User: What surface does this nanobody cover on its target, a phage head-tail connector protein from Bacilli?

Target: MNDIQLEKIKRRLGIDVEDKLEDKLIEDLVNDAESYFKALVGTAEIDKKYHFIIENVVYKLYGRKA

Starting nanobody: QVQLVESGGGLVQPGGSLRLSCAASGIISEIIGGGWYRQAPGKQRELVARSIDDSITEYADSVKGRFTISRDNDKSTVYLQMNSLKPEDTAVYYCNILGIRLGRESLVYSWGQGTQVTVSS

Folding the sequences together gives this model.
């Protein structure tokens, strides 16, 4: 996951971009979701059309912890 | 491992209909995506239908207009309605589901064991 995607997710979650406390958790959630999506759709690369859906899944998983 | 329960397969005449079910009740609280695949003897498994979120639905060209994928989140079940069945639809049908695990903040992804569909006069 690149830094741009991490910042976008953090902004949506209401986390200050400079607050790095949960960066590892969020990165793990994204990597997990991407791996499952690759398995579900049967591809080695995730088509950009799935990016927003993956972000929504991460948002839901993170929100359940909050 | 989470195990999905497939049902609804069987023997049917050409032109007939079947509704396949793929249940994850007691396992998944929210379905993120699911799909149906089929494998005929001597052939590779192929995608039949896939539904992801509420926004993306894909069908194999050979089943467009005849098959419909749907879901019921209250029952944690994905369906495949198969109409106007043809002998070429004969195969073992498998489902998969990606979802949020019941009572947890984690994902779960699993396949069914397969259900036979036979279209024969």
């Amino acid at each position: 996951m690149n830094d741009i995607q991490l910042e976008k997710i953090k902004r949506r979650l209401g986390i200050d971009v400079e607050d790095k406390l949960e960066d590892k958790l969020i990165e793990d959630l994204v990597n997990d979701a991407e791996s499952y999506f690759k398995a579900l759709v049967g591809t080695a690369e995730i088509d950009k059309k799935y990016h927003f859906i993956i972000e929504n899944v991460v948002y839901k998983l993170y929100g359940r912890k909050a | 491992q989470v195990q999905l329960v497939e049902s609804g397969g069987g023997l049917v005449q050409p032109g007939g209909s079947l509704r396949l079910s793929c249940a994850a009740s007691g396992i998944i609280s929210e379905i993120i995506g699911g799909g149906w695949y089929r494998q005929a003897p001597g052939k590779q498994r192929e995608l039949v239908a896939r539904s992801i979120d509420d926004s993306i639905t894909e069908y194999a060209d050979s089943v467009k207009g005849r098959f419909t994928i749907s879901r019921d989140n209250d029952k944690s079940t994905v369906y495949l309605q198969m109409n106007s069945l043809k002998p070429e639809d004969t195969a073992v049908y498998y489902c998969n589901i990606l979802g949020i695990r019941l009572g947890r903040e984690s994902l779960v992804y699993s396949w069914g064991q397969g259900t036979q569909v036979t279209v024969s006069s």

Advisor: It covers a helical face where the target's Tyr36, Phe37, Leu40, Ile53 and Val57 form a hydrophobic patch, bordered by Lys49, Lys60 and Arg64. All structures and outcomes here are computed predictions, not measurements. Numbering runs sequentially along each chain, without an antibody scheme.

User: Each candidate builds on the best design so far, the parent. What does Glu105→Ser in CDR3 do?

Advisor: Predicted binding is improved. Like glutamate, serine rests against the target's Arg64 and Lys65, but it adds a hydrogen bond to the backbone of Leu61, which may explain the gain. Ser105 is carried forward.

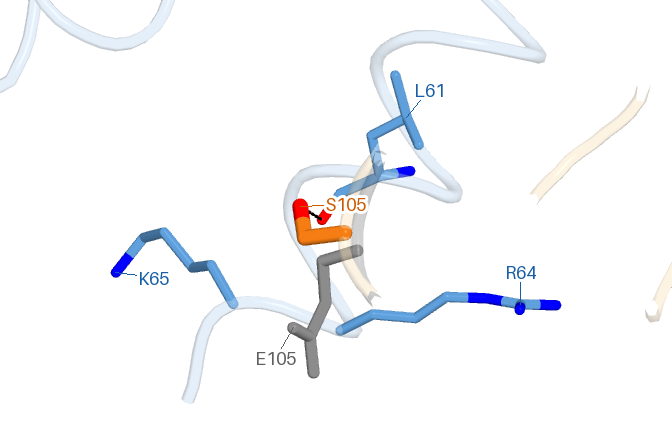
Glu105→Ser, with the old side chain gray, the new one orange, and target Leu61, Arg64 and Lys65 blue. In every panel, a dashed line is a polar contact in that particular model; only those that persist from model to model count as bonds in the text.

User: And Ile52→Phe in CDR2?

Advisor: This change reduces predicted binding. Phenylalanine keeps isoleucine's contacts with target Phe37, Leu40, Tyr50 and Ile53 and reaches Val41, but the binder's Ser105 loses its hydrogen bond. The bulky ring may shift how the nanobody sits.

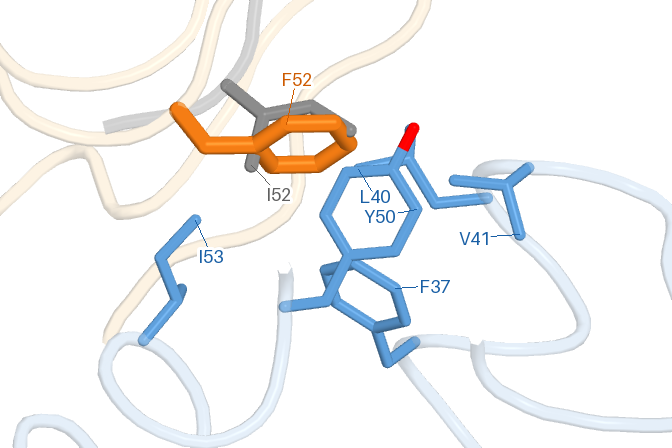
Ile52→Phe among target Phe37, Val41 and Tyr50.

User: What about Val108→Leu in CDR3?

Advisor: Predicted binding is essentially unchanged, so the parent stays. Neither side chain makes lasting contact with the target. The binder's Ser105 hydrogen bond disappears here too, suggesting that this bond alone is not decisive.

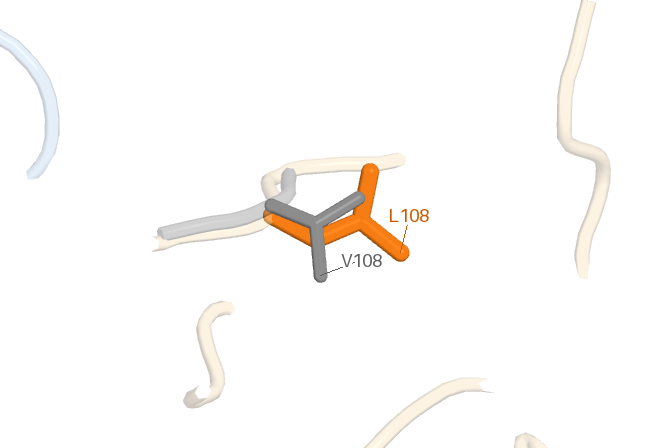
Val108→Leu, with no target residue near enough to draw.

User: Ser105→Ile together with Tyr109→Arg, both in CDR3?

Advisor: Predicted binding is greatly reduced, and no reliable binding pose emerges. The parent's Tyr109 lies against target Tyr36, Ala39 and Leu40, a surface probably ill suited to a charge, while isoleucine lacks serine's hydroxyl. Either change could be responsible.

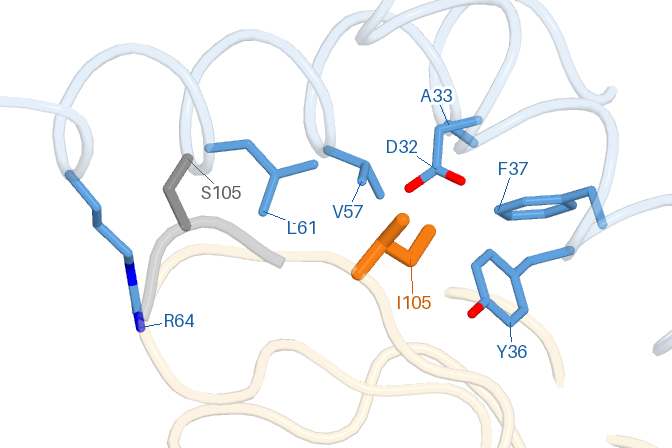
Ser105→Ile laid onto the parent's pose, with target Leu61 and Arg64.

User: How does Ile52→Pro fare?

Advisor: It reduces predicted binding. Proline touches target Phe37 and Val41 but gives up Leu40, Tyr50 and Ile53, and the binder's Glu58 loses its salt bridge to target Lys49. Proline may be too short for this pocket, or may distort the loop.

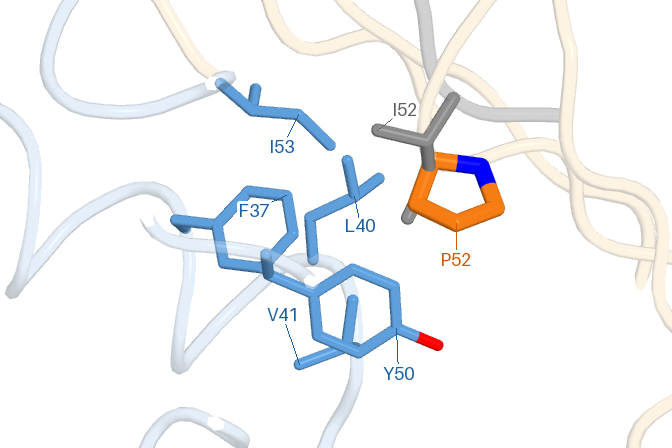
Ile52→Pro beside target Phe37, Val41 and Ile53.

User: And Ile52→Leu?

Advisor: Here predicted binding is improved. Leucine retains isoleucine's contacts and adds target Val41. Nearby, binder Asp53 gains a hydrogen bond to target Asn56, and binder Ile56 trades target Lys49 for Phe52, though some other contacts lapse. Branching farther from the backbone may fit the pocket better without adding bulk. This candidate becomes the parent.

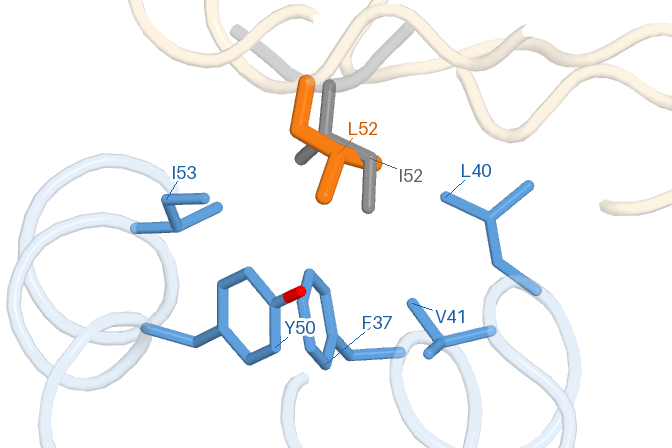
Ile52→Leu among target Phe37, Leu40, Val41, Tyr50 and Ile53.

User: What does Val108→Leu do in this parent?

Advisor: It leaves predicted binding about the same. Both residues only graze target Tyr36, so the extra carbon seems to have little to engage. Valine stays.

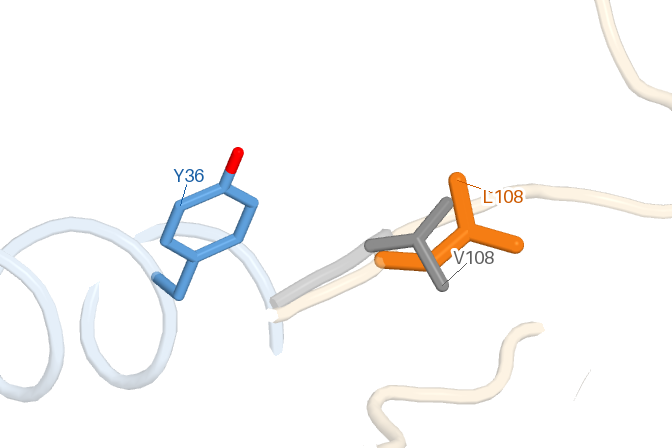
Val108→Leu near target Tyr36.

User: Glu30→Asp in CDR1, combined with Leu52→Ile?

Advisor: The pair reduces predicted binding. The shorter aspartate keeps the salt bridge to target Arg64 but loses the one to Lys60, and isoleucine no longer reaches target Val41. Undoing the earlier leucine gain probably contributes, while aspartate's own share is unknown.

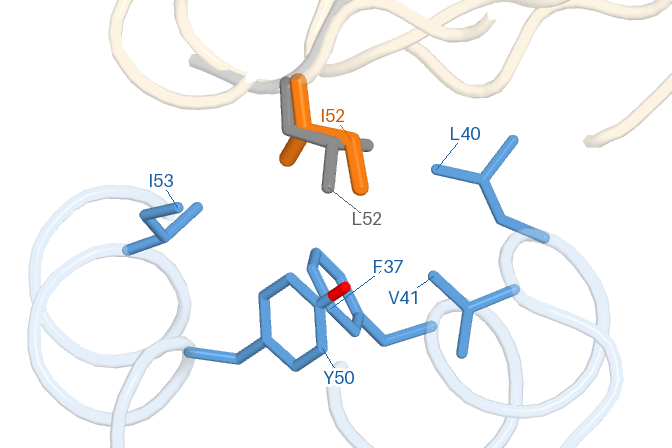
Leu52→Ile beside target Phe37, Val41 and Tyr50.

User: What happens with Leu52→Gln?

Advisor: Predicted binding is sharply reduced, and the nanobody cannot be placed with confidence. Glutamine is close to leucine in size, but its polar amide is probably a poor partner for target Phe37, Val41 and Ile53.

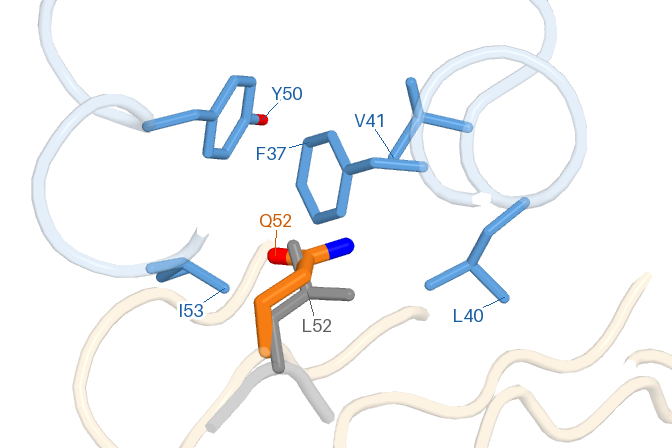
Leu52→Gln with target Phe37, Val41 and Ile53.

User: And Ile32→Glu in CDR1?

Advisor: This candidate's predicted binding is greatly reduced. Glutamate keeps isoleucine's contact with target Val57 and even adds a salt bridge to Lys60, so the contacts alone do not explain the drop. Stripping water from a carboxylate beside the hydrophobic patch may cost more than the bridge returns.

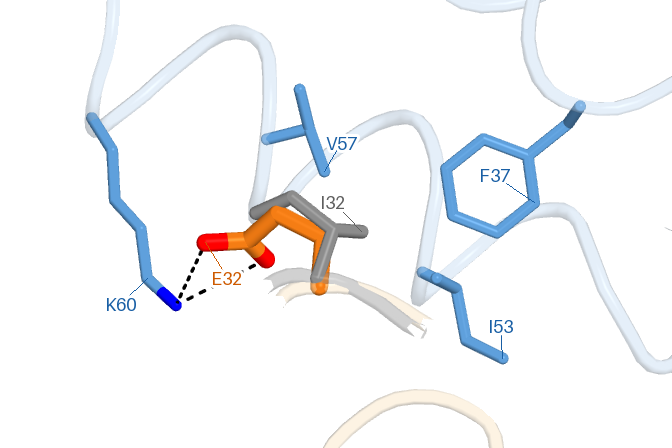
Ile32→Glu near target Phe37, Val57 and Lys60.

User: How about Leu107→Gln in CDR3?

Advisor: Predicted binding is much reduced, with no dependable pose. The parent's leucine nestles against target Tyr36, Val57 and Leu61, and its backbone hydrogen-bonds to Tyr36. Glutamine offers the same backbone, so losing the nonpolar side chain is the likelier cause.

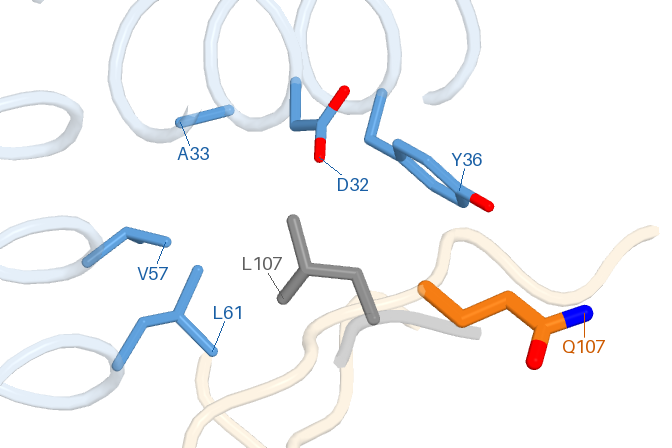
Leu107→Gln laid onto the parent's pose, with target Tyr36, Val57 and Leu61.

User: And Leu98→Ile, also in CDR3?

Advisor: That strongly reduces predicted binding. Isoleucine still meets target Tyr36 and Leu40 and adds Phe37, but binder Leu52 loses target Val41 and binder Ser105 loses target Arg64. Branching next to the backbone may disturb the fit, although these shifts hardly account for so large a drop.

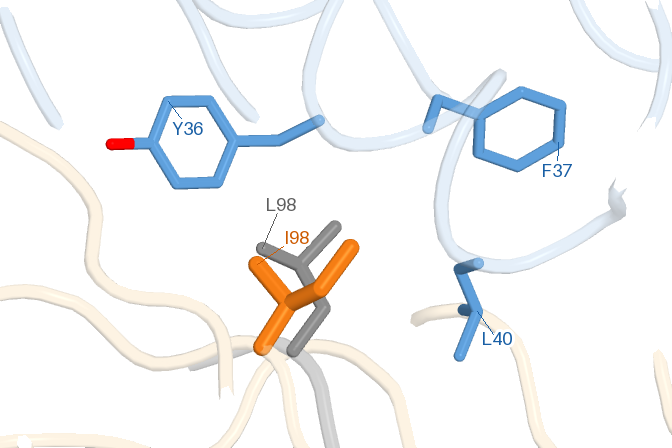
Leu98→Ile against target Tyr36, Phe37 and Leu40.

User: What about Arg104→Gly with Tyr109→His in that loop?

Advisor: Together they improve predicted binding, and both are carried forward. Position 104 only brushes target Arg64, before and after. Histidine keeps tyrosine's contacts with target Tyr36, Ala39 and Leu40 but drops the hydrogen bond to Ala39's backbone, while binder Leu52 loses touch with target Leu40. Removing a positive charge near Arg64 could help, as could a more flexible loop or a smaller ring, but neither change is tested alone.

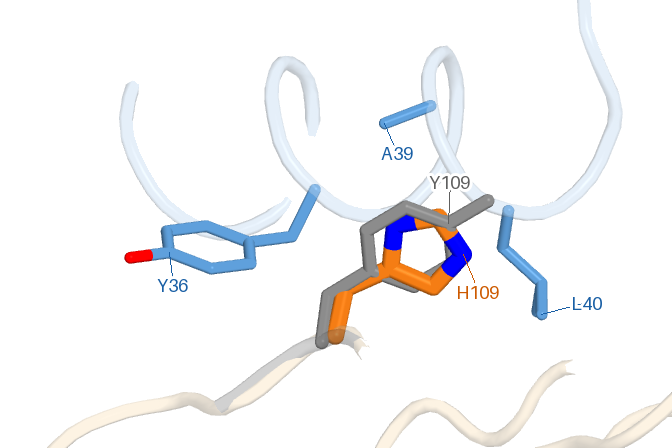
Tyr109→His beside target Tyr36, Ala39 and Leu40.

User: How does Leu52→Phe fare now?

Advisor: Predicted binding is greatly reduced. The ring keeps leucine's partners and regains target Leu40, but binder Asp53 leaves target Ile53 while gaining a salt bridge to Lys60, and binder Ile56 leaves target Phe52. As before, phenylalanine's bulk may unsettle its surroundings despite the new contacts.

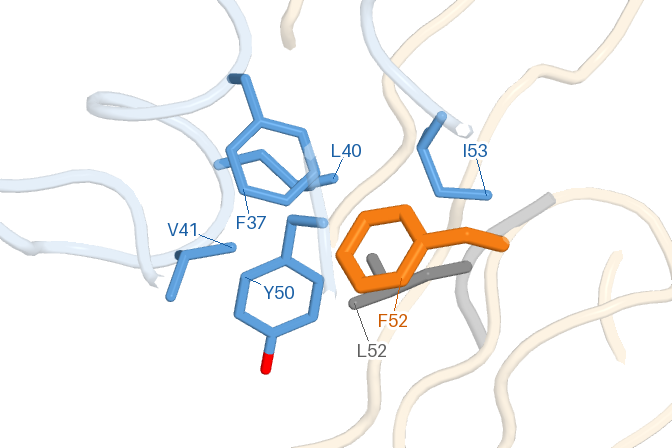
Leu52→Phe among target Phe37, Leu40, Tyr50 and Ile53.

User: And His109→Phe?

Advisor: Predicted binding is effectively unchanged, so histidine stays. Either ring lies against target Tyr36, Ala39 and Leu40, and binder Leu52 recovers its Leu40 contact without clear benefit. Histidine's nitrogens appear dispensable.

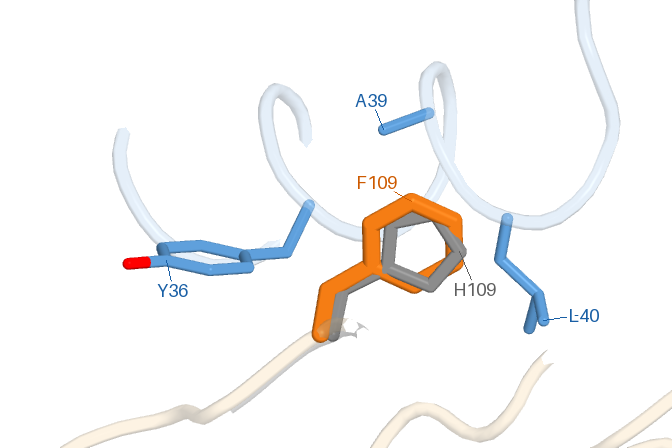
His109→Phe beside target Tyr36, Ala39 and Leu40.

User: What does Leu52→Arg do?

Advisor: It severely reduces predicted binding, leaving no trustworthy pose. Leucine sits among target Phe37, Val41, Tyr50 and Ile53, where a long, charged side chain probably suits neither the space nor the chemistry.

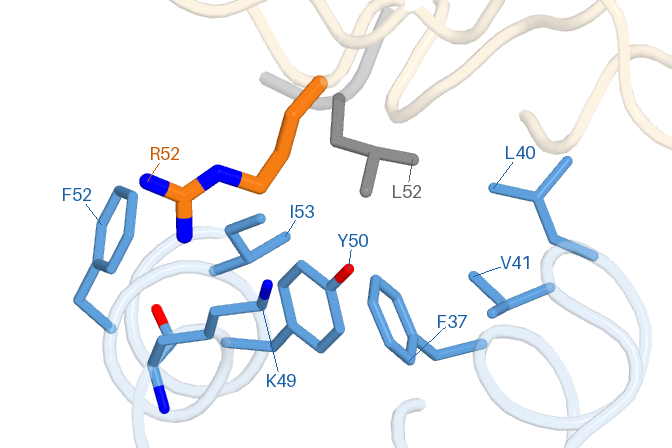
Leu52→Arg laid onto the parent's pose, with target Phe37, Lys49, Tyr50 and Ile53.

User: Which design comes out best overall?

Advisor: The one carrying Ile52→Leu, Arg104→Gly, Glu105→Ser and Tyr109→His. Its predicted binding is greatly improved over the start, and its interface is modelled with confidence.

Final nanobody: QVQLVESGGGLVQPGGSLRLSCAASGIISEIIGGGWYRQAPGKQRELVARSLDDSITEYADSVKGRFTISRDNDKSTVYLQMNSLKPEDTAVYYCNILGIRLGGSSLVHSWGQGTQVTVSS

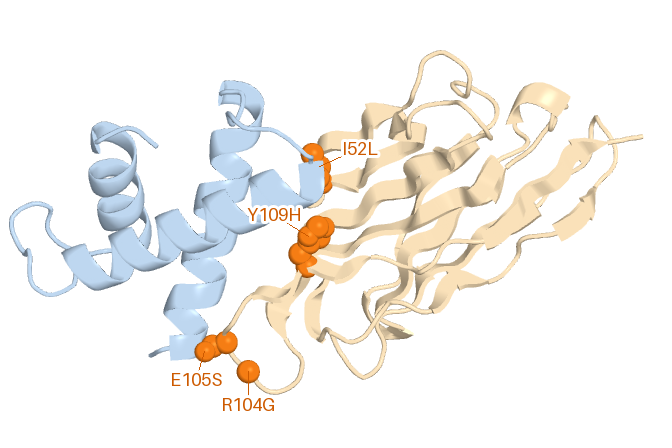
The final complex, with the target pale blue, the binder pale orange and the changed side chains as orange spheres.

User: So what does this target want from a binder?

Advisor: The predictions favor closely fitting nonpolar side chains on its hydrophobic patch. Binder Leu52 sits among target Phe37, Val41, Tyr50 and Ile53, and outperforms every alternative tried there. Binder Ile32 covers target Val57, while binder Leu98 and Leu107 both engage target Tyr36. A ring suits binder position 109, with histidine and phenylalanine about equal.

At the positively charged rim, the favored design keeps binder Glu30 paired with target Lys60 and Arg64, and binder Glu58 with target Lys49, though neither glutamate is tested alone. Acidic residues are not always preferred there: serine does better at binder position 105, and the best design has glycine beside it.

The predictions argue against polar or charged replacements at binder positions 32, 52 and 107, phenylalanine or proline at 52, and isoleucine in place of leucine at 52 or 98. Enlarging Val108, which hardly reaches the target, brings no predicted gain.